The target was a bacterial DUF3861 domain-containing protein.

Target sequence: MEKRINKYHIDLKELELIDGSMAGKNLSFEFENHDDLFKIFYLIKNKNLFEDEKTSLEFTLGLKLFTEVLIKNKNHPLFEDLSPAISEFMKKLKSY

Starting minibinder sequence: SNMTPEERLAWLEETFARYLREFGGGDATDAFLQMMLDQFVVFHDASDAEEAELRKVLEAHKAQ

Co-folded model of the target and the binder:
Amino acid sequence: MEKRINKYHIDLKELELIDGSMAGKNLSFEFENHDDLFKIFYLIKNKNLFEDEKTSLEFTLGLKLFTEVLIKNKNHPLFEDLSPAISEFMKKLKSY
Amino acid sequence: SNMTPEERLAWLEETFARYLREFGGGDATDAFLQMMLDQFVVFHDASDAEEAELRKVLEAHKAQ
């Protein structure tokens, strides 16, 4: 049986630069995730952690992508000793 | 989304077993599995009852 997975596309495009130079660079990539990310965006928004929706979107996407990288790379030295801190953070996030 | 509560439980149980086979038991592995469970509970909006069941799965694997 073929394994089913959600596929997503992200675009990051320069809109305005601090130094006033011409904006035009972009970065785009695809990634896969078993989770319904839009359901997660909705879940986190409804916790009302932040006053504006943009902050909630930035938080949720950043957190989800970071935790996926961490989980998939358990033995990477950069992530050594990080699990207890992430666990405590997630428990706190759940309580909201 | 795409997983039922039963499918989520099965996936997590298989994932715990796989990580224990690959990395062995011990405090570091236990902390990692605990973190996986804690993030899973949040991102899947698990009920208190679902969370309790998932935590039983974790404790069963640590007892091996």
């Amino acid at each position: 049986m073929e394994k089913r997975i959600n596929k997503y596309h992200i675009d990051l495009k320069e809109l305005e630069l601090i130094d006033g130079s011409m904006a035009g660079k972009n970065l785009s990539f695809e990634f896969e995730n078993h989770d319904d990310l839009f359901k997660i965006f909705y879940l986190i928004k409804n916790k009302n952690l932040f006053e504006d929706e943009k902050t909630s979107l930035e938080f949720t996407l950043g957190l989800k992508l970071f935790t996926e990288v961490l989980i998939k790379n358990k033995n990477h030295p950069l992530f050594e000793d990080l699990s207890p801190a992430i666990s405590e953070f997630m428990k706190k996030l759940k309580s909201y | 989304s795409n997983m039922t509560p039963e499918e989520r439980l099965a996936w997590l149980e298989e994932t715990f077993a796989r990580y224990l086979r690959e990395f062995g038991g011990g405090d570091a592995t236990d902390a990692f599995l605990q973190m996986m469970l804690d993030q899973f509970v949040v991102f899947h909006d698990a009920s208190d009852a679902e969370e309790a069941e998932l935590r039983k799965v974790l404790e069963a694997h640590k007892a091996q």

All structures, and the effect of every swap, were inferred from computer predictions rather than measured.

## Candidate 1: V42->L

V42, in the binder's second helix, rested against target M90, L93 and K94. The sequence containing V42->L was predicted to bind much more loosely than the start. It could not be placed reliably on the target, perhaps because the site had no room for leucine's extra carbon and different branching.

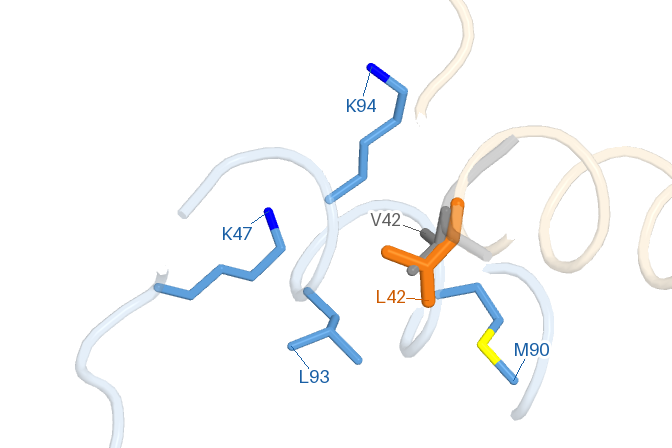
V42->L beside target K47, M90, L93 and K94, with the old side chain gray, the new one orange and target residues blue. Dashes in these pictures mark polar contacts in a single prediction; the text goes by what most predictions agree on, which may be fewer bonds.

## Candidate 2: F32->Y

Binder F32, in helix 2, touched target I71 and K74. With F32->Y, the binder was expected to bind far more avidly, and it became the parent sequence. Tyrosine kept both contacts and hydrogen-bonded to the backbone of target I71, a role binder Y19 gave up. The added hydroxyl probably anchored a ring that already fitted. Binder D27 also gained a salt bridge to target K74.

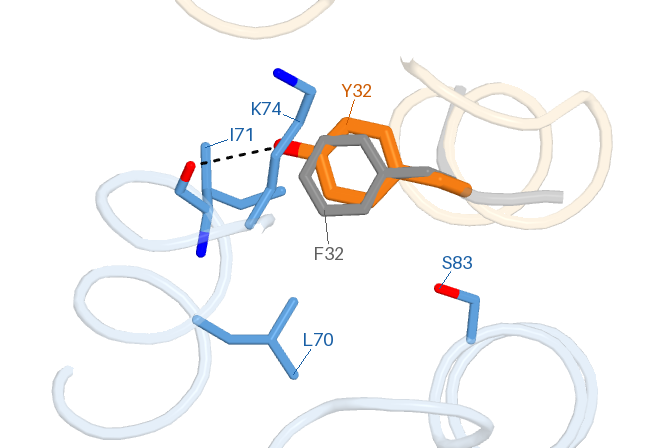
F32->Y with target L70, I71, K74 and S83.

## Candidate 3: F23->E + A28->D + D48->E

Binder F23 (helix 1) lay against target I71 and K72, A28 (a loop) touched target K74, and D48 (helix 3) paired with target K94. With these swaps, predicted binding went down. D28 took over binder D27's salt bridge to target K74, while E48 lost hold of target K94, so the added charge apparently bought little.

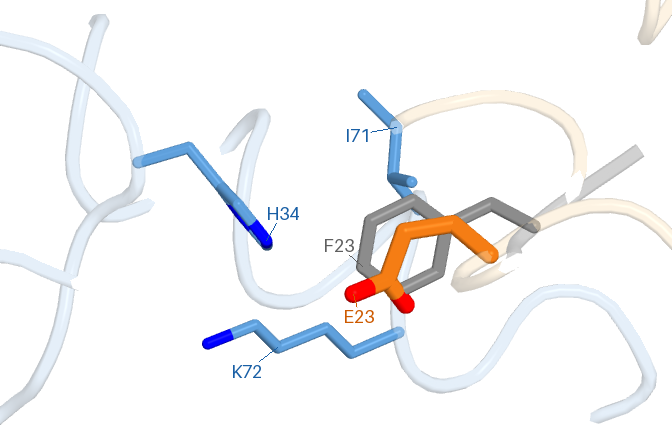
F23->E with target H34, I71 and K72.

## Candidate 4: F23->Y + Q34->E + Q39->I

Binder F23 touched target I71 and K72; in helix 2, Q34 grazed target S87 and Q39 met target T67 and M90. The sequence containing all three swaps was modelled as binding much more loosely. E34 paired with target K91 and I39 added target I71 and I86, but Y23 moved to target K74 and N75, and binder D27 lost its salt bridge. That rearrangement may have outweighed the gains.

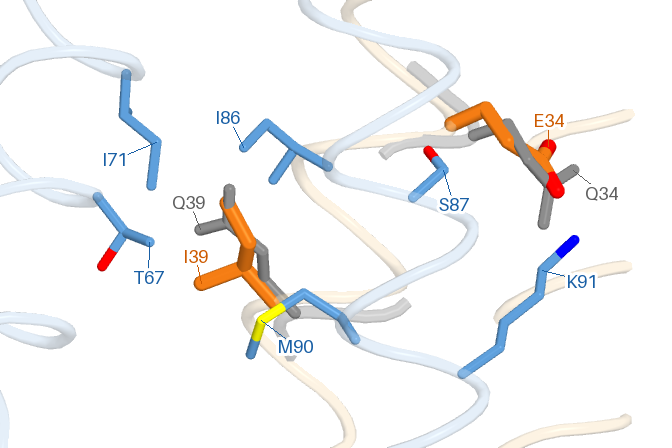
Q39->I + Q34->E with target T67, I71, I86, S87, M90 and K91.

## Candidate 5: M36->Q

Binder M36, in helix 2, only brushed target I71. The binder with M36->Q was expected to bind less avidly than the parent sequence. Glutamine made the same faint contact, so the contacts did not explain the loss, though an amide may be a poor neighbor for isoleucine.

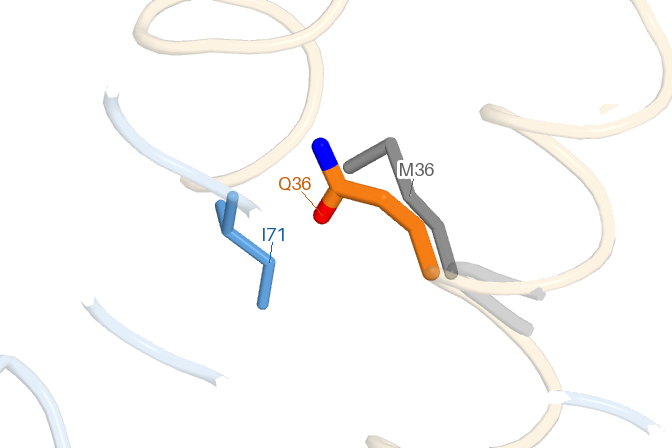
M36->Q beside target I71.

## Candidate 6: E22->Q + V42->Q + E51->F

Binder E22 (helix 1) grazed target H34, V42 sat against target M90, L93 and K94, and E51 (helix 3) paired with that lysine. When these swaps were applied, computed binding fell. Q22 hydrogen-bonded to target H34, and Q42 kept valine's neighbors while bonding to the backbone of target K94. Both helix 3 salt bridges to that lysine vanished, and a new one from binder D45 may not have compensated.

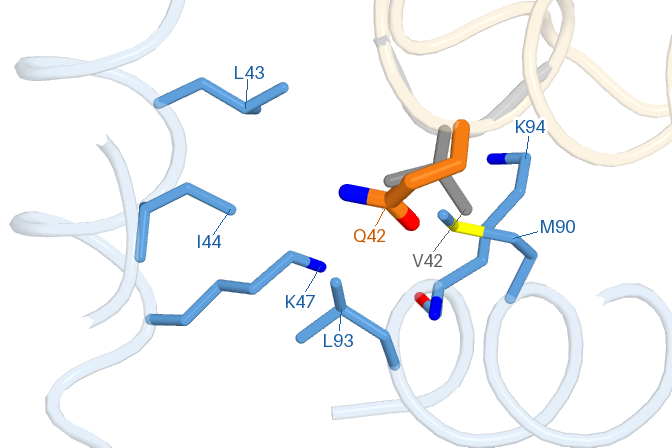
V42->Q with target L43, I44, K47, M90, L93 and K94.

## Candidate 7: A28->S

The binder's loop residue A28 leaned on target K74. The sequence containing A28->S was predicted to bind more loosely. Serine hydrogen-bonded to the lysine, but binder D27 lost its salt bridge and binder F23 left target I71 and K72. The new bond possibly cost more than it returned.

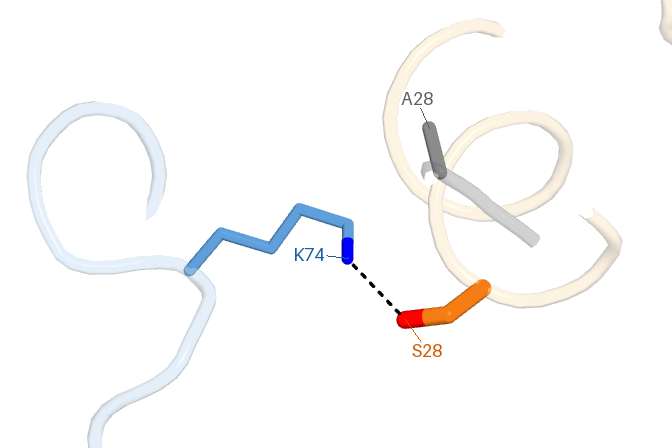
A28->S beside target K74.

## Candidate 8: M36->L

Binder M36 made only glancing contact with target I71. With M36->L, the binder was expected to bind about as avidly as the parent sequence, which was retained. Leucine settled more fully against the isoleucine, a compatible nonpolar pairing that seemed to add little alone.

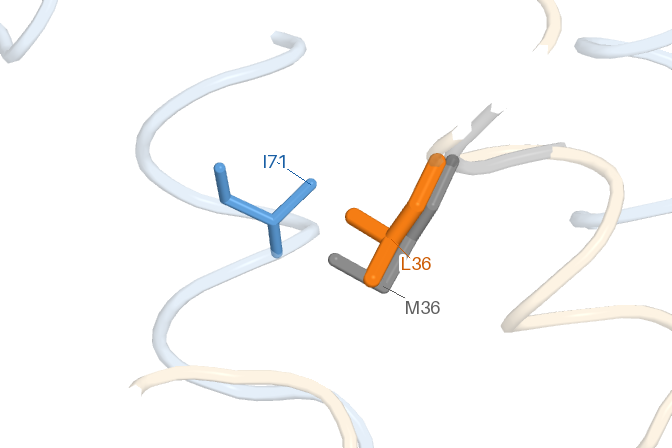
M36->L beside target I71.

## Candidate 9: V42->N

Binder V42 nestled among target M90, L93 and K94. With V42->N, predicted binding dropped sharply, and no dependable bound arrangement emerged. Asparagine is small but polar; together with the leucine result, this suggested that the site needed both compactness and nonpolar character.

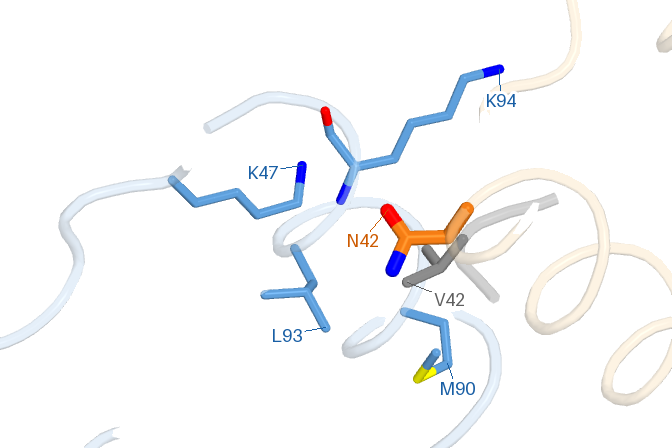
V42->N with target K47, M90, L93 and K94.

## Candidate 10: A28->S + M36->L + Q39->M

Binder A28 touched target K74, M36 skimmed target I71, and Q39 met target T67 and M90. The sequence containing these swaps was predicted to bind more tightly and became the parent sequence. S28 hydrogen-bonded to target K74, L36 rested on target I71, and M39 spanned target T67, I71, I86 and M90. A more continuous hydrophobic face may explain the gain. Neither of the first two swaps had helped alone, but Q39->M was not tested singly, so the credit went to the combination.

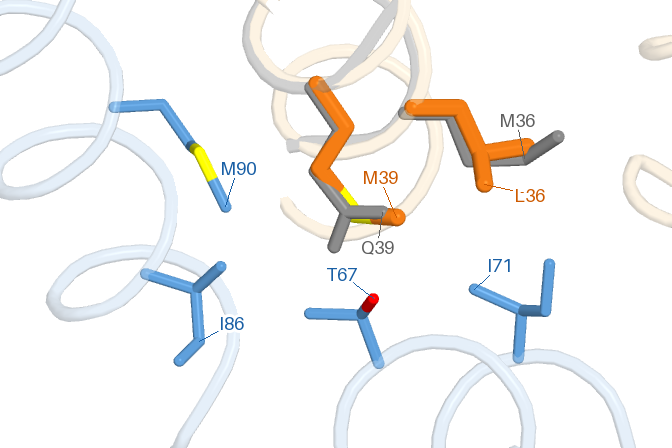
Q39->M + M36->L with target T67, I71, I86 and M90.

## Candidate 11: S28->Q + M39->V + F43->H

Binder S28 bonded to target K74, M39 covered target T67, I71, I86 and M90, and F43 (helix 2) lay among target I40, L63, K64 and M90. The binder with these swaps was expected to bind far less avidly. Its position on the target became uncertain. Shortening one hydrophobic side chain and making another polar plausibly weakened the interface core.

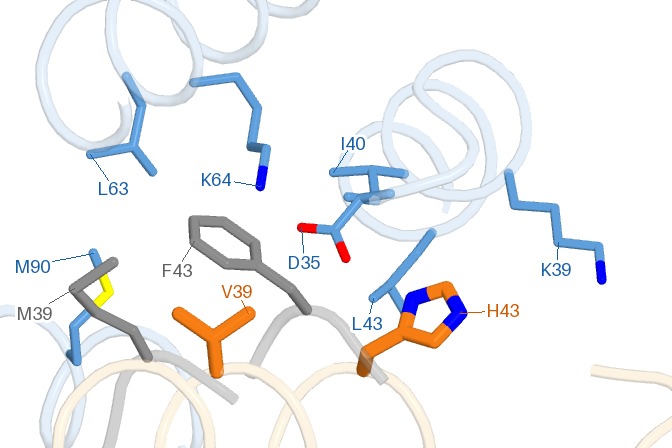
F43->H + M39->V, overlaid on the parent sequence's pose, with target D35, K39, I40, L43, L63, K64 and M90.

## Candidate 12: F23->I + L36->V + H44->R

Binder F23 touched target H34 and I71, L36 touched the same isoleucine, and H44 (helix 2) hydrogen-bonded to target D35. With these swaps, modelled binding stayed roughly flat, and the parent sequence was kept. I23 still reached target I71, while R44 formed a salt bridge with target D35 and bonded to the backbone of target H34. Those gains may have offset packing lost at binder V36 and M39.

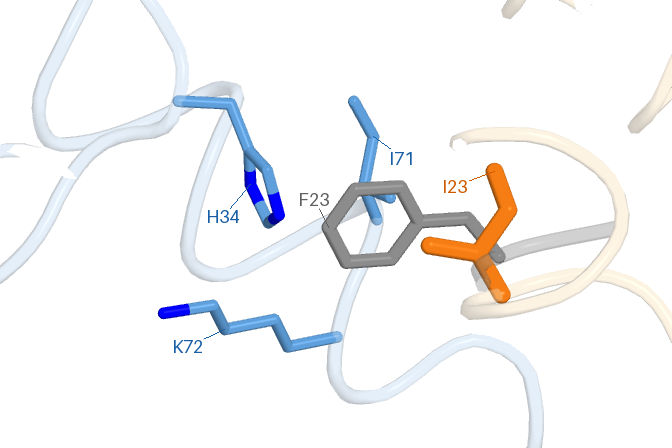
F23->I with target H34, I71 and K72.

## Candidate 13: M35->F + D38->L + A46->I

In helix 2, binder M35 touched target L70, S83 and I86, and D38 hydrogen-bonded to target S87 beside K91; the binder's loop residue A46 grazed target K94. The sequence containing these swaps was computed to bind much more loosely. F35 reached more target residues, but L38 could not make the hydrogen bond. That loss, or crowding by the ring, may have been responsible.

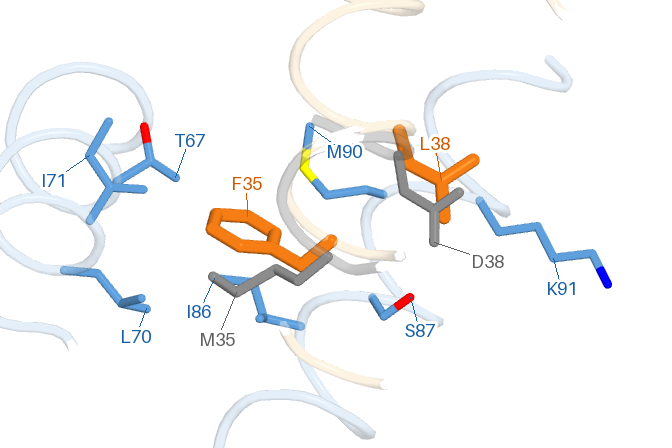
M35->F + D38->L with target T67, L70, I71, I86, S87, M90 and K91.

## Candidate 14: S28->A + Q34->E + D45->G

Binder S28 bonded to target K74, Q34 skimmed target S87 and K91, and D45, in a loop, lay against target L43. The binder carrying these swaps was expected to bind far less avidly. E34 gained a salt bridge to target K91, but A28 disengaged, G45 scarcely reached the target, and binder F23 slid off target H34 and I71. Loosening both loops may have outweighed the new charge pair.

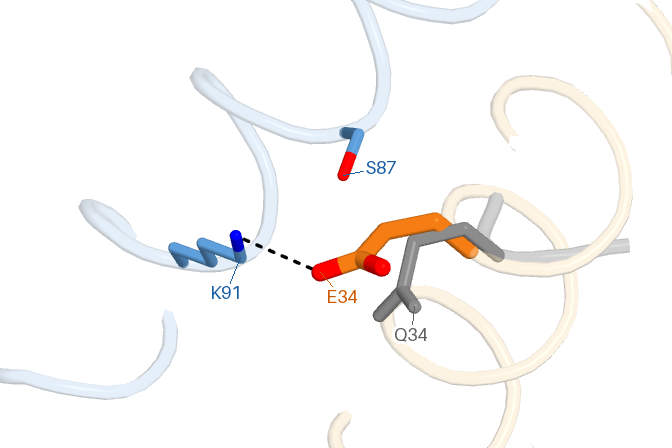
Q34->E with target S87 and K91.

## Candidate 15: M35->Q + D38->P + S47->T

Binder M35 contacted target L70, S83 and I86, D38 bonded to target S87, and loop residue S47 had no lasting partner. Once these swaps were applied, predicted binding fell steeply. Q35 hydrogen-bonded to target S83 but left L70, and P38 lost the bond to target S87. Proline, lacking a backbone amide hydrogen, may also have disturbed helix 2.

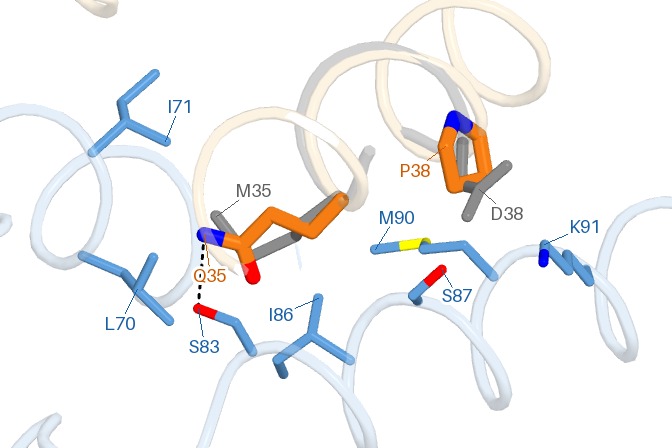
M35->Q + D38->P with target L70, I71, S83, I86, S87, M90 and K91.

## Candidate 16: F23->H

Binder F23 rested on target H34 and I71. The sequence containing F23->H was predicted to bind much more loosely. Histidine left both and merely brushed target N75, while binder E22 lost its hydrogen bond to target H34. The more polar ring probably held helix 1 less well against this patch.

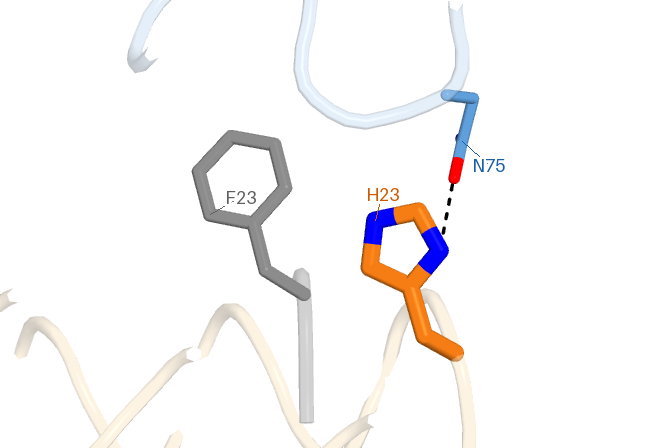
F23->H near target N75, with the old binder overlaid on the new pose.

## Candidate 17: M39->W + H44->R + D48->Q

Binder M39 spanned target T67, I71, I86 and M90, H44 bonded to target D35, and D48 paired with target K94. With these swaps, the binder was expected to bind far less avidly, and no trustworthy complex emerged. R44 had been tolerated in candidate 12, so tryptophan's bulk or the lost negative charge seemed likelier causes.

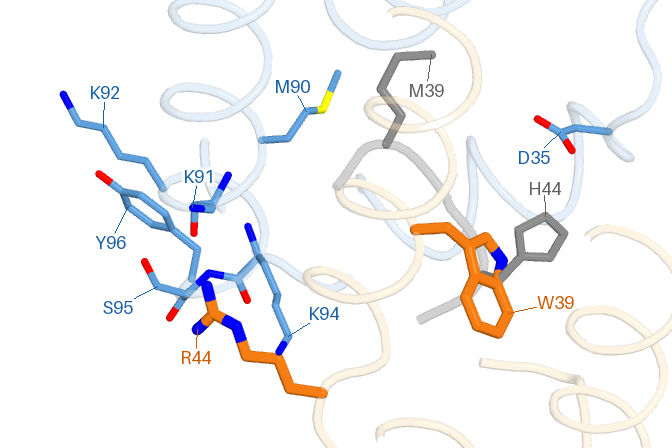
M39->W + H44->R, overlaid on the parent sequence's pose, with target D35, M90, K91, K92, K94, S95 and Y96.

## Candidate 18: M35->Y

Binder M35 fitted against target L70, S83 and I86. With M35->Y, computed binding went down sharply. Tyrosine added target I71 and S87 but lost L70. A rigid, polar-tipped ring probably suited this spot less well than flexible, nonpolar methionine.

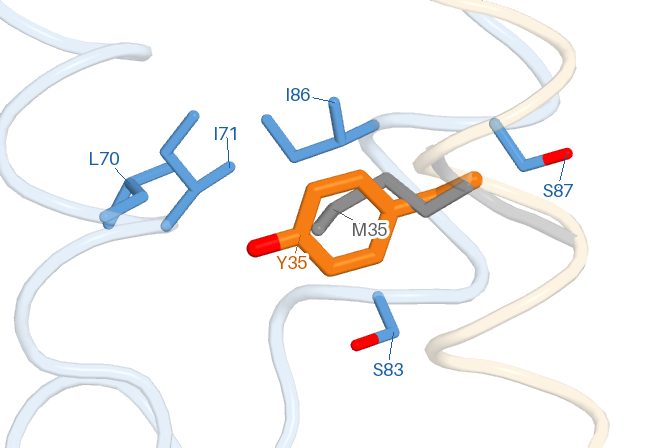
M35->Y with target L70, I71, S83, I86 and S87.

## What the predictions favored

The best design was candidate 10, carrying F32->Y + A28->S + M36->L + Q39->M. It was predicted to bind far more tightly than the start, with a confidently modelled interface.

Final sequence: SNMTPEERLAWLEETFARYLREFGGGDSTDAYLQMLLDMFVVFHDASDAEEAELRKVLEAHKAQ

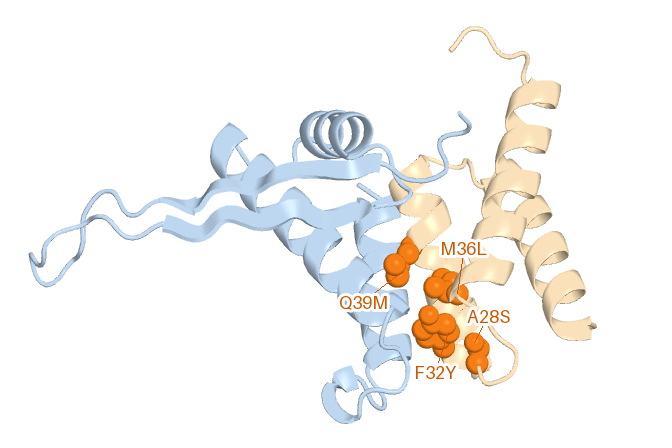
The final complex, with the target pale blue, the binder pale orange and side chains that differ from the start as orange spheres.

The predictions favored a nonpolar face on binder helix 2: flexible methionines at 35 and 39 against target L70, I71, I86 and M90, leucine or methionine at 36, compact valine at 42, and F43 against target I40 and L63. The clearest single gain came from tyrosine at binder position 32, which bonded to the backbone of target I71. Binder position 23 did best with a hydrophobic side chain against that same isoleucine.

Around this core, the favored design kept polar partners: binder D27 and S28 for target K74, D38 for target S87, H44 for target D35, and D48 and E51 for target K94. Most of these, like binder F43, were never changed alone, so their individual worth remained uncertain.

The predictions disfavored larger or polar residues at binder position 42, histidine at 23, tyrosine at 35 and glutamine at 36. Combinations that put isoleucine, valine or tryptophan at 39, placed glutamate at 34, or removed D38 also fared poorly. A new hydrogen bond or salt bridge often failed to improve predicted binding when established contacts were lost alongside it.